Engineer: The target is a UspA domain-containing protein from Aeromicrobium, possibly just one domain of it: MRSLLGLVTGSEDGDAAPRGPALPSRQSMAGVVPVDAVDERAREALGTALSMAPRRVVAVHVCRTPESARAFTRSWEEWEPGVPLVLLDPVRTDGDEVADSVADYVGRRHTAHQTLVVLTERPASSRSSRRPTSGAEALEAALLPLPHVVVCRHRTASSPAAPSPRPTVVPDLP

The starting minibinder is: MRAVYDNEKYRIEAEIDDDGKVRVSLYRKNEKGEYEPVPEYFDMKSFPVPELGEEEALEYFLQFVLFLLKQYLESQ

Predicted complex (target, then binder):
């Protein structure tokens, strides 16, 4: 099979731009981290985004009022994560207001050709995860129609399980 | 569709389903040279790649996922 069409075949016209999407690079990737609150989930999501796309991560927060925007900005500045904060006005929607506002922002950017959106959710557990953050599912649904966007959900295992089988080293010997 | 990447330090296994969702398994080598599971879970979902056909888009997305996870593991 050919390599990805248009990504690795190169330009047919010499220095002309590639016709298909470029393979991702550290410089072409943008990271967007939706943040509802300054908390452990936000810290984990930012860490993951910075690990994957270290040069272009912004956090986004949806605010309904100037007062809440100022309060959230103050908390962000006290935390000093070293990541820019973008405040979003809510879009008008009969769907999920936060998810649709983030998707509107992502869809309107003139930035990198690939956008990574990082969401962190708590590991599944029988009690605390009974009320999953509907934001993550709603965000995925709202982002689904956008080209060149990858949504990454990251979670750490919450309960020890028997170790998964390790890859077996196959000896060369008979 | 499935892809595996490994080297002297780590191994990534990724599998993409018909819906474009990728399941990921990560491993690191211990001091004995044996792979141990990394207790981190990543679910990544493919979005439209309108420049490509259906199968090529899945291959592109899988390479994209491998790139992201290599970046993640190298930063740890």
């Amino acid at each position: 099979m050919r390599s990805l069409l248009g990504l690795v075949t190169g330009s047919e016209d010499g220095d002309a731009a590639p016709r298909g999407p470029a393979l991702p690079s550290r410089q072409s990737m943008a990271g967007v981290v939706p943040v509802d609150a300054v908390d452990e989930r936000a810290r984990e999501a930012l860490g993951t985004a910075l690990s994957m796309a270290p040069r272009r991560v912004v956090a986004v927060h949806v605010c309904r009022t100037p007062e809440s925007a100022r309060a959230f900005t103050r908390s962000w500045e006290e935390w000093e994560p070293g990541v820019p904060l973008v405040l979003l006005d809510p879009v008008r929607t009969d769907g999920d207001e936060v998810a649709d506002s983030v998707a509107d922002y992502v869809g309107r950017r003139h930035t990198a050709h690939q956008t990574l959106v990082v969401l962190t959710e708590r590991p599944a557990s029988s009690r605390s995860s009974r009320r999953p953050t509907s934001g993550a599912e709603a965000l995925e649904a709202a982002l689904l129609p956008l080209p060149h966007v990858v949504v990454c959900r990251h979670r750490t295992a919450s309960s020890p399980a028997a170790p998964s089988p390790r890859p077996t080293v196959v000896p060369d010997l008979p | 569709m499935r892809a595996v990447y490994d080297n002297e330090k780590y191994r990534i296994e990724a599998e993409i389903d018909d819906d474009g969702k990728v399941r990921v398994s990560l491993y690191r080598k211990n001091e004995k040279g044996e792979y141990e599971p990394v207790p981190e879970y990543f679910d990544m979902k493919s979005f439209p790649v309108p420049e490509l056909g259906e199968e090529e888009a899945l291959e592109y997305f899988l390479q994209f996922v491998l790139f992201l996870l290599k970046q993640y593991l190298e930063s740890q």

Analyst: Every structure and outcome here is a model's prediction, untested by experiment.

Engineer: Take Phe42Asn with Leu52Ile. The binder's strand residue Phe42 rests against target Met52, Cys152 and His154, and its loop residue Leu52 against target Pro21. Would this candidate lose grip?

Analyst: Yes, its predicted grip loosens sharply, and no reliable bound arrangement emerges. Isoleucine is a conservative replacement, so the likelier cause is trading a large hydrophobic ring for a small polar amide. The starting design remains our template, the best so far.

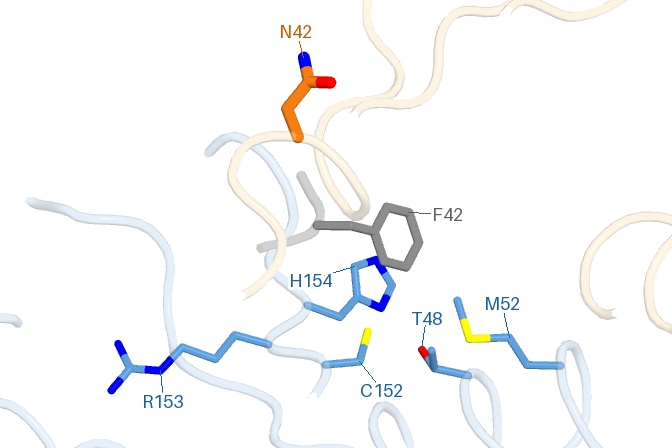
Phe42Asn laid onto the template's pose near target Met52, Cys152 and His154, with the old side chain gray, the new one orange and target residues blue. These views use one predicted model apiece and draw its polar contacts as dashes; the text counts only contacts that most of the models share.

Engineer: Binder Tyr35, on a strand, grazes target Pro167, and helical Phe61 leans on target Val150. Tyr35Glu with Phe61Asn: good idea or bad for binding?

Analyst: Bad; predicted binding drops. Neither new residue holds a steady contact, and binder Leu68 leaves target Leu116. Losing the hydrophobic cover over Val150 may contribute.

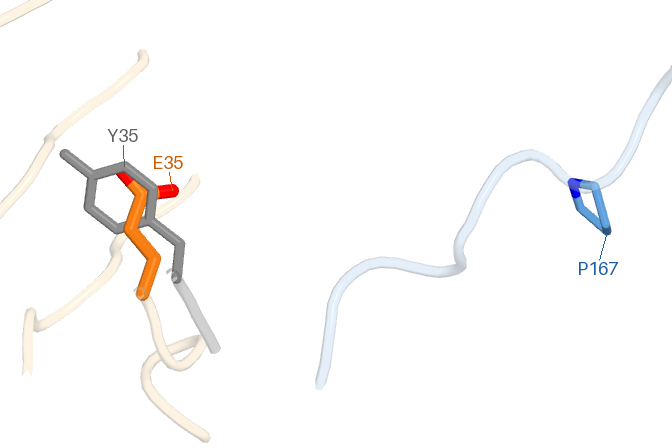
Tyr35Glu with target Pro167.

Engineer: What would you expect from Tyr35Ile with Glu59Arg? The binder's helical Glu59 has no lasting target contact.

Analyst: Probably weaker binding. Neither replacement engages the target, and despite gains elsewhere, binder Glu40 loses its hydrogen bonds to target His154 and Thr156. Tyr35 might support the binder's fold, but the contacts leave the cause unclear.

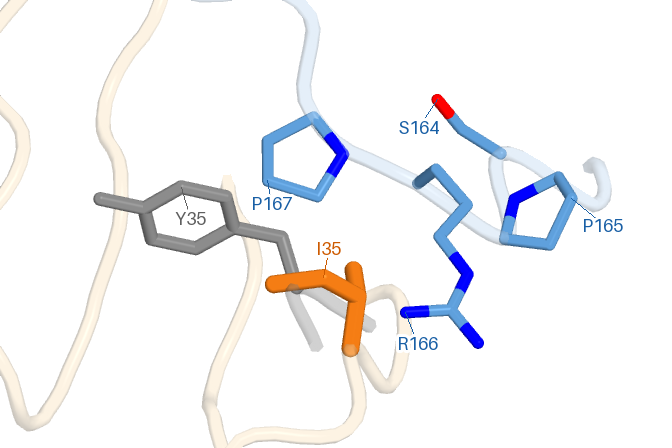
Tyr35Ile with target Ser164, Pro165, Arg166 and Pro167.

Engineer: Binder Lys45 pairs its strand backbone with target Val151, while helical Leu69 only brushes target Met52. Does Lys45Ser with Leu69Met lose or gain affinity?

Analyst: It gains predicted affinity and becomes the template. Ser45 keeps the pairing and adds a hydrogen bond to Val151's backbone, while Met69 settles against Met52. A short hydroxyl may suit the strand edge, and flexible methionine the hydrophobic patch. Salt bridges also appear, from binder Lys21 to target Glu140 and binder Asp43 to target Arg155.

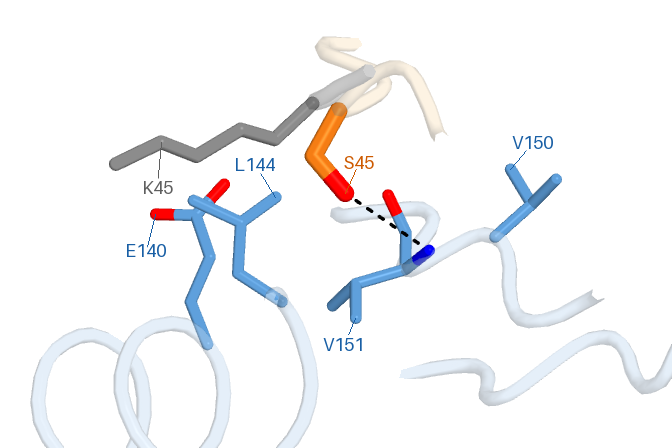
Lys45Ser with target Glu140, Leu144, Val150 and Val151.

Engineer: On the same binder strand, Glu40 hydrogen-bonds to target His154, and Asp43 pairs with target Arg153's backbone besides bridging to Arg155. Would Glu40Gln with Asp43Trp bind any differently?

Analyst: No, essentially no differently in the predictions, so the template stays. The binder shifts, Gln40 bonds to target His154 and Thr156, and Trp43 keeps the backbone pairing while lying against both arginines. That packing may offset the lost salt bridge.

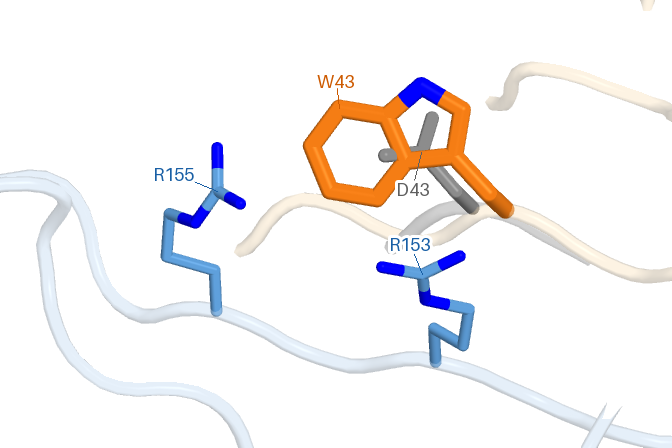
Asp43Trp with target Arg153 and Arg155.

Engineer: Binder Met44, also on that strand, touches target Val150 and Cys152, and helical Ser75 hydrogen-bonds to target Ser51. Would Met44Asn with Ser75Pro lose grip?

Analyst: Yes, the modelled grip loosens greatly, with no convincing complex. Asparagine puts a polar group on a hydrophobic surface, and proline removes a hydroxyl and may distort the helix end. Either could be responsible.

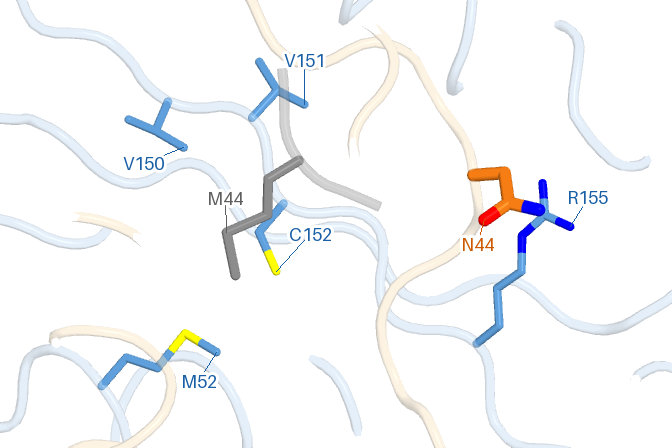
Met44Asn laid onto the template's pose near target Met52, Val150 and Cys152.

Engineer: Phe42Leu with Met44Phe changes both binder residues flanking target Cys152. Good idea or bad?

Analyst: Bad; computed binding falls. Phe44 reaches target Met52, but Leu42 gives it up for Thr48. The binder shifts, its Pro39 loses a backbone bond to target Ala157, and its Glu40 leaves His154. Leucine may fill the phenylalanine's space too poorly to hold that end of the strand.

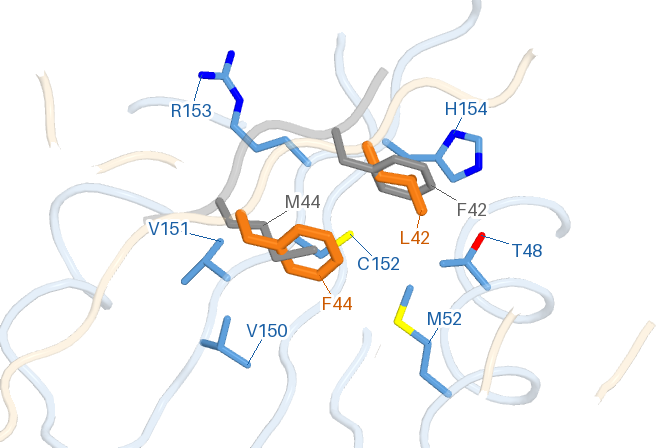
Phe42Leu and Met44Phe with target Thr48, Met52, Val150, Cys152 and His154.

Engineer: What should Phe42Tyr with Ser46Lys do? Ser46, in a binder loop, makes only glancing contact with target Leu144.

Analyst: Probably weaken binding drastically; the model finds no dependable pose. The site around position 42 may not accommodate an added hydroxyl, or a long, charged lysine may be unwelcome near Leu144.

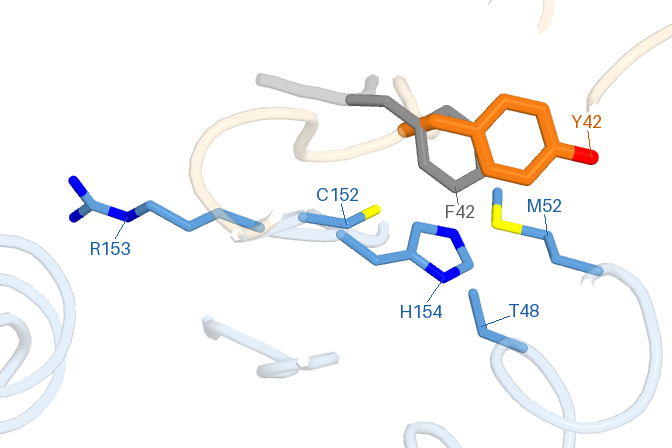
Phe42Tyr laid onto the template's pose near target Met52, Cys152 and His154.

Engineer: Back at the pair covering target Met52, Val150, Cys152 and His154, does Phe42Ile with Met44Val lose or gain affinity?

Analyst: It loses a great deal of predicted affinity. In a shifted pose, Ile42 retains only His154, and Val44 hardly reaches the target strand. These branched residues generally suit strands, but seem too short to cover this patch.

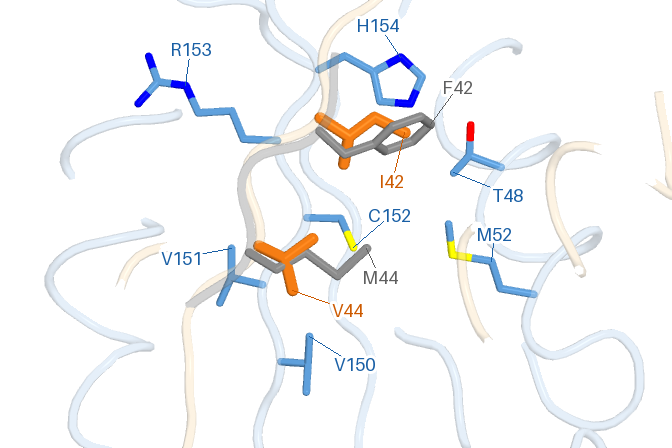
Phe42Ile and Met44Val with target Met52, Val150, Cys152 and His154.

Engineer: The binder's loop residue Lys32 has no stable contact. Its helical Tyr60 lies on target Pro21 and Leu23 and hydrogen-bonds to Ala22's backbone. Would Lys32His with Tyr60Asp bind differently?

Analyst: Yes, far more weakly by prediction, with no trustworthy placement. Tyr60Asp is the stronger suspect, since a short carboxylate cannot replace a ring's packing against that nonpolar loop.

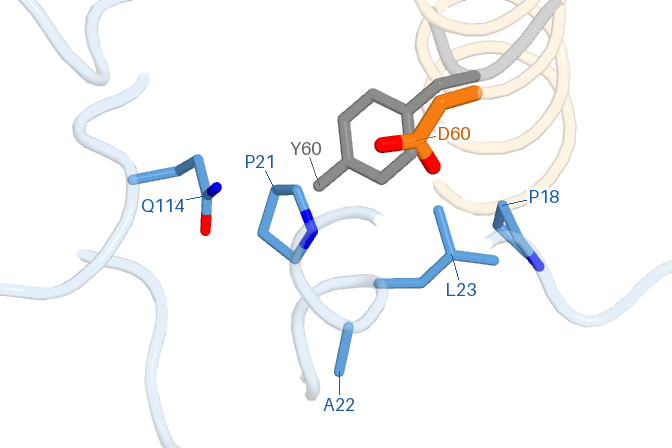
Tyr60Asp laid onto the template's pose near target Pro21, Ala22 and Leu23.

Engineer: Binder Pro39, in a loop, makes a backbone bond with target Ala157, and Asp43 still engages target Arg153 and Arg155. Would Pro39His with Asp43Tyr lose grip?

Analyst: No, its expected grip stays about the same, and we keep the template. Both backbone bonds survive a shift in pose, with His39 against Ala157 and Tyr43 against Arg153. The backbone seems to matter more than the side chain at these positions.

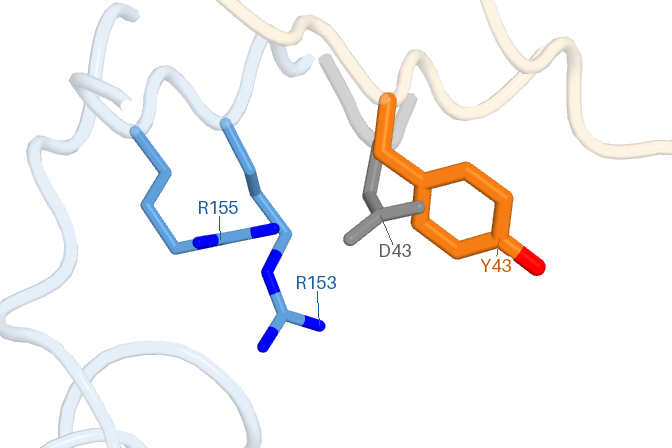
Asp43Tyr with target Arg153 and Arg155.

Engineer: Binder Arg23, on a strand, sits near the like charge of target Arg155, and Tyr60 covers target Pro21 and Leu23. Arg23Glu with Tyr60Trp: good idea or bad?

Analyst: Neither, really. Predicted binding holds steady, so neither swap is kept. Glu23 removes the like-charge pairing but finds no partner. Trp60 covers the same residues and bonds to Pro21's backbone, suggesting another aromatic ring can do tyrosine's job.

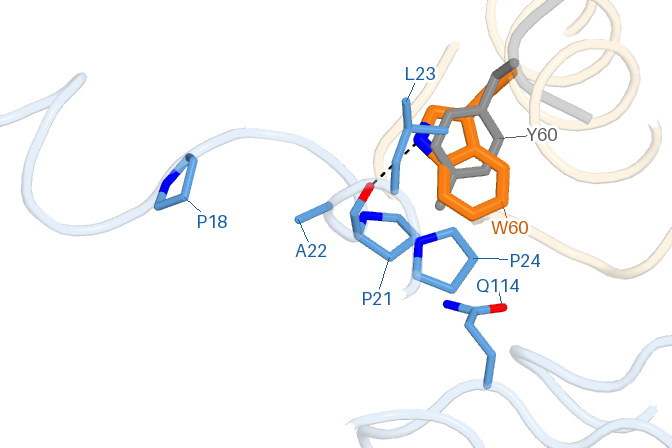
Tyr60Trp with target Pro21, Ala22, Leu23 and Pro24.

Engineer: On the binder's helix, Phe67 touches target Pro24 and Ser25, and Leu68 touches target Met29 and Met52. What would you expect from Phe67Ile with Leu68Gln?

Analyst: Probably weaker binding. The binder moves, Ile67 loses steady contact, and Gln68 keeps only Met52. This helix face apparently needs both reach and hydrophobicity.

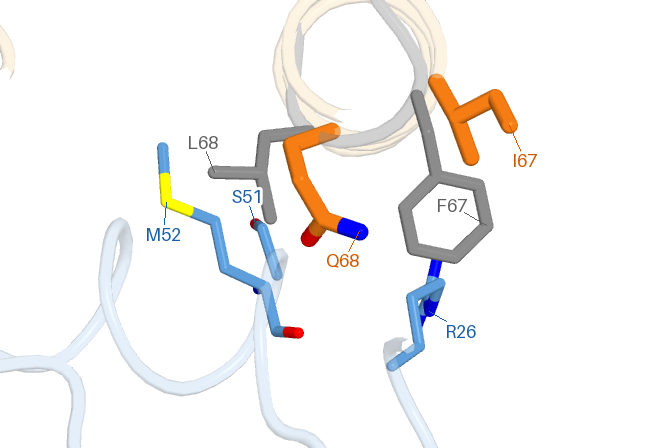
Phe67Ile and Leu68Gln near target Arg26, Ser51 and Met52, with the old binder laid onto the new pose.

Engineer: Binder Met44 sits on target Val150 and Cys152, while helical Gln63 skims target Leu23. Does Met44Phe with Gln63Asp lose or gain affinity?

Analyst: It gains predicted affinity and is the new template. The pose shifts, Phe44 adds target Met52, and Asp63 forms a salt bridge with target Arg26. The ring may cover the patch more fully, though the bridge could also explain the gain. The earlier loss with Phe44 may therefore reflect the accompanying Phe42Leu.

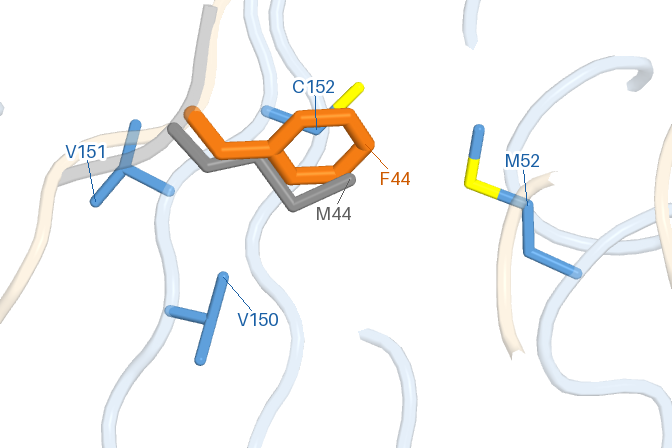
Met44Phe with target Met52, Val150, Val151 and Cys152.

Engineer: The binder's strand residue Lys21 bridges to target Glu140 but lies near positive target Arg153. Its loop residue Phe47 rests on target Val149 and Val150. Would Lys21Leu with Phe47Gln bind differently?

Analyst: Yes, more strongly in the model, making this the template. Leu21 gives up both the attraction and the repulsion. Gln47 hydrogen-bonds to target Leu144's backbone and lies along Leu144 and Pro145. As the binder shifts, its Ser46 bonds to target Val149's backbone and touches Val150. Exposed backbone here may favor polar partners, although neither swap can be credited alone.

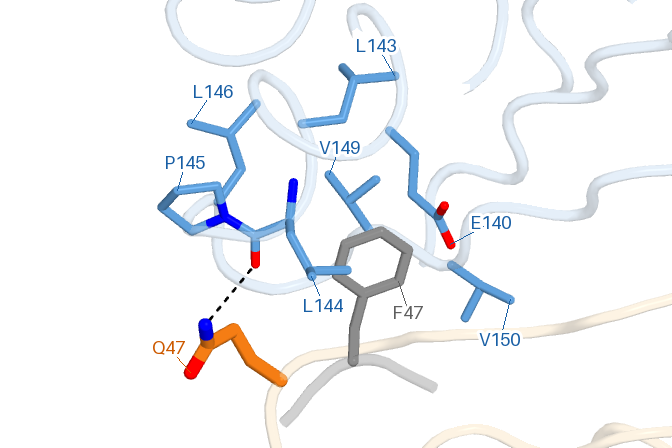
Phe47Gln with target Leu144, Pro145, Val149 and Val150.

Engineer: Binder Glu40 hydrogen-bonds to target His154, and Phe44 now contacts target Met52 and Cys152. Would Glu40Lys with Phe44His lose grip?

Analyst: Yes, its computed grip loosens. The pose changes, Lys40 touches His154 without the hydrogen bond, and His44 loses Met52. Lysine cannot accept a hydrogen bond as glutamate can, and histidine is smaller and more polar than phenylalanine, so both may contribute.

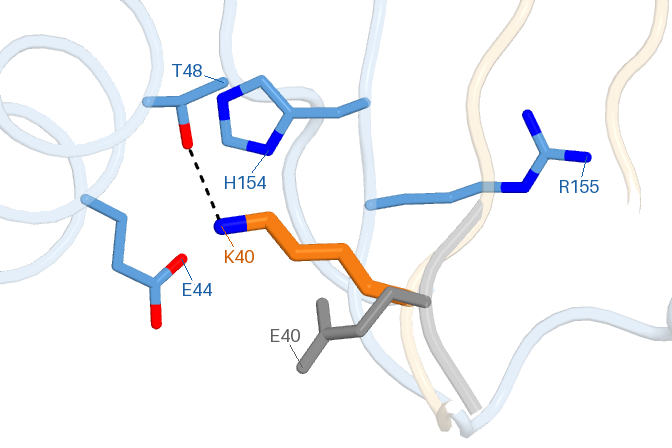
Glu40Lys near target Glu44, Thr48, His154 and Arg155, with the old binder laid onto the new pose.

Engineer: Binder Ser46 bonds to target Val149's backbone and touches Val150, while helical Gln71 just grazes target Ser51 and Met52. Ser46Ile with Gln71Thr: good idea or bad?

Analyst: Neither; predicted binding is about level, and the template stands. In a shifted pose, Ile46 keeps Val150 without the hydrogen bond, and Thr71 meets Met52. Added packing may balance the lost bond.

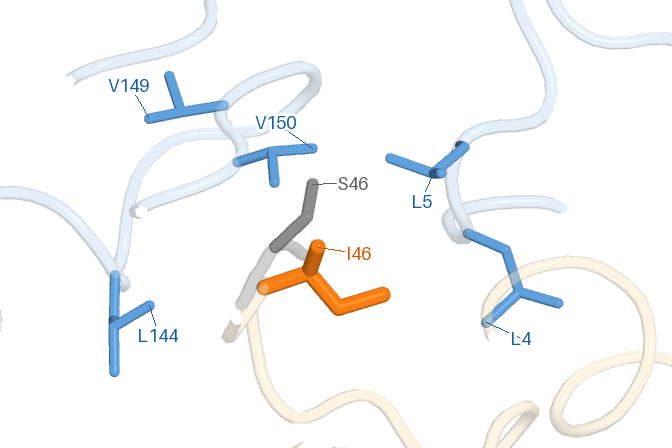
Ser46Ile with target Leu144, Val149 and Val150.

Engineer: Which design comes out best overall?

Analyst: The one carrying Lys21Leu, Met44Phe, Lys45Ser, Phe47Gln, Gln63Asp and Leu69Met, predicted to bind far better than the start through a confidently modelled interface: MRAVYDNEKYRIEAEIDDDGLVRVSLYRKNEKGEYEPVPEYFDFSSQPVPELGEEEALEYFLDFVLFLMKQYLESQ

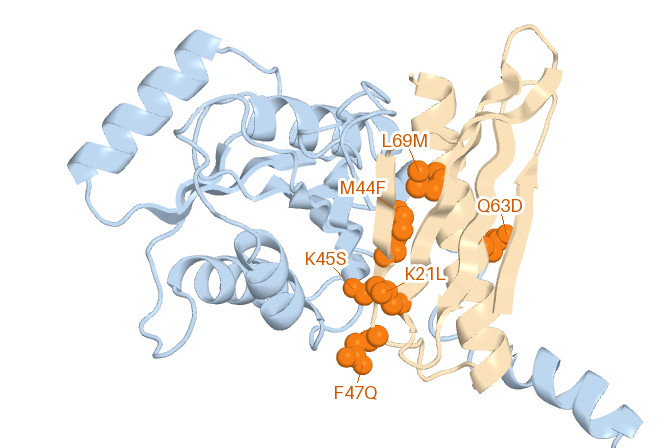
The final complex, with the target pale blue, the binder pale orange and side chains differing from the start as orange spheres.

Engineer: What does this target want from a binder?

Analyst: The predictions favor backbone pairing from binder positions 39, 41, 43 and 45 along target Val151 to Ala157, with considerable side-chain freedom at 39 and 43. They favor phenylalanines at 42 and 44 over target Met52 and Cys152, and glutamate or glutamine at 40 for His154. Polar Ser45, Ser46 and Gln47 suit target Glu140 and the backbone at Val149 and Leu144, though 46 tolerates isoleucine.

On the binder's helix, they favor an aromatic at 60 against target Pro21, and bulky Phe61, Phe64, Phe67, Leu68, Met69 and Tyr72 across the surface spanning target Pro24, Met29, Met52 and Val150, with Ser75 bonding to target Ser51. Asp63's salt bridge does not persist in the final model.

Swaps came in pairs, so individual effects are inferred. Still, the predictions argue against replacing Phe42 or Tyr35, putting short or polar residues at 44, 60, 61, 67 or 68, and introducing proline at 75.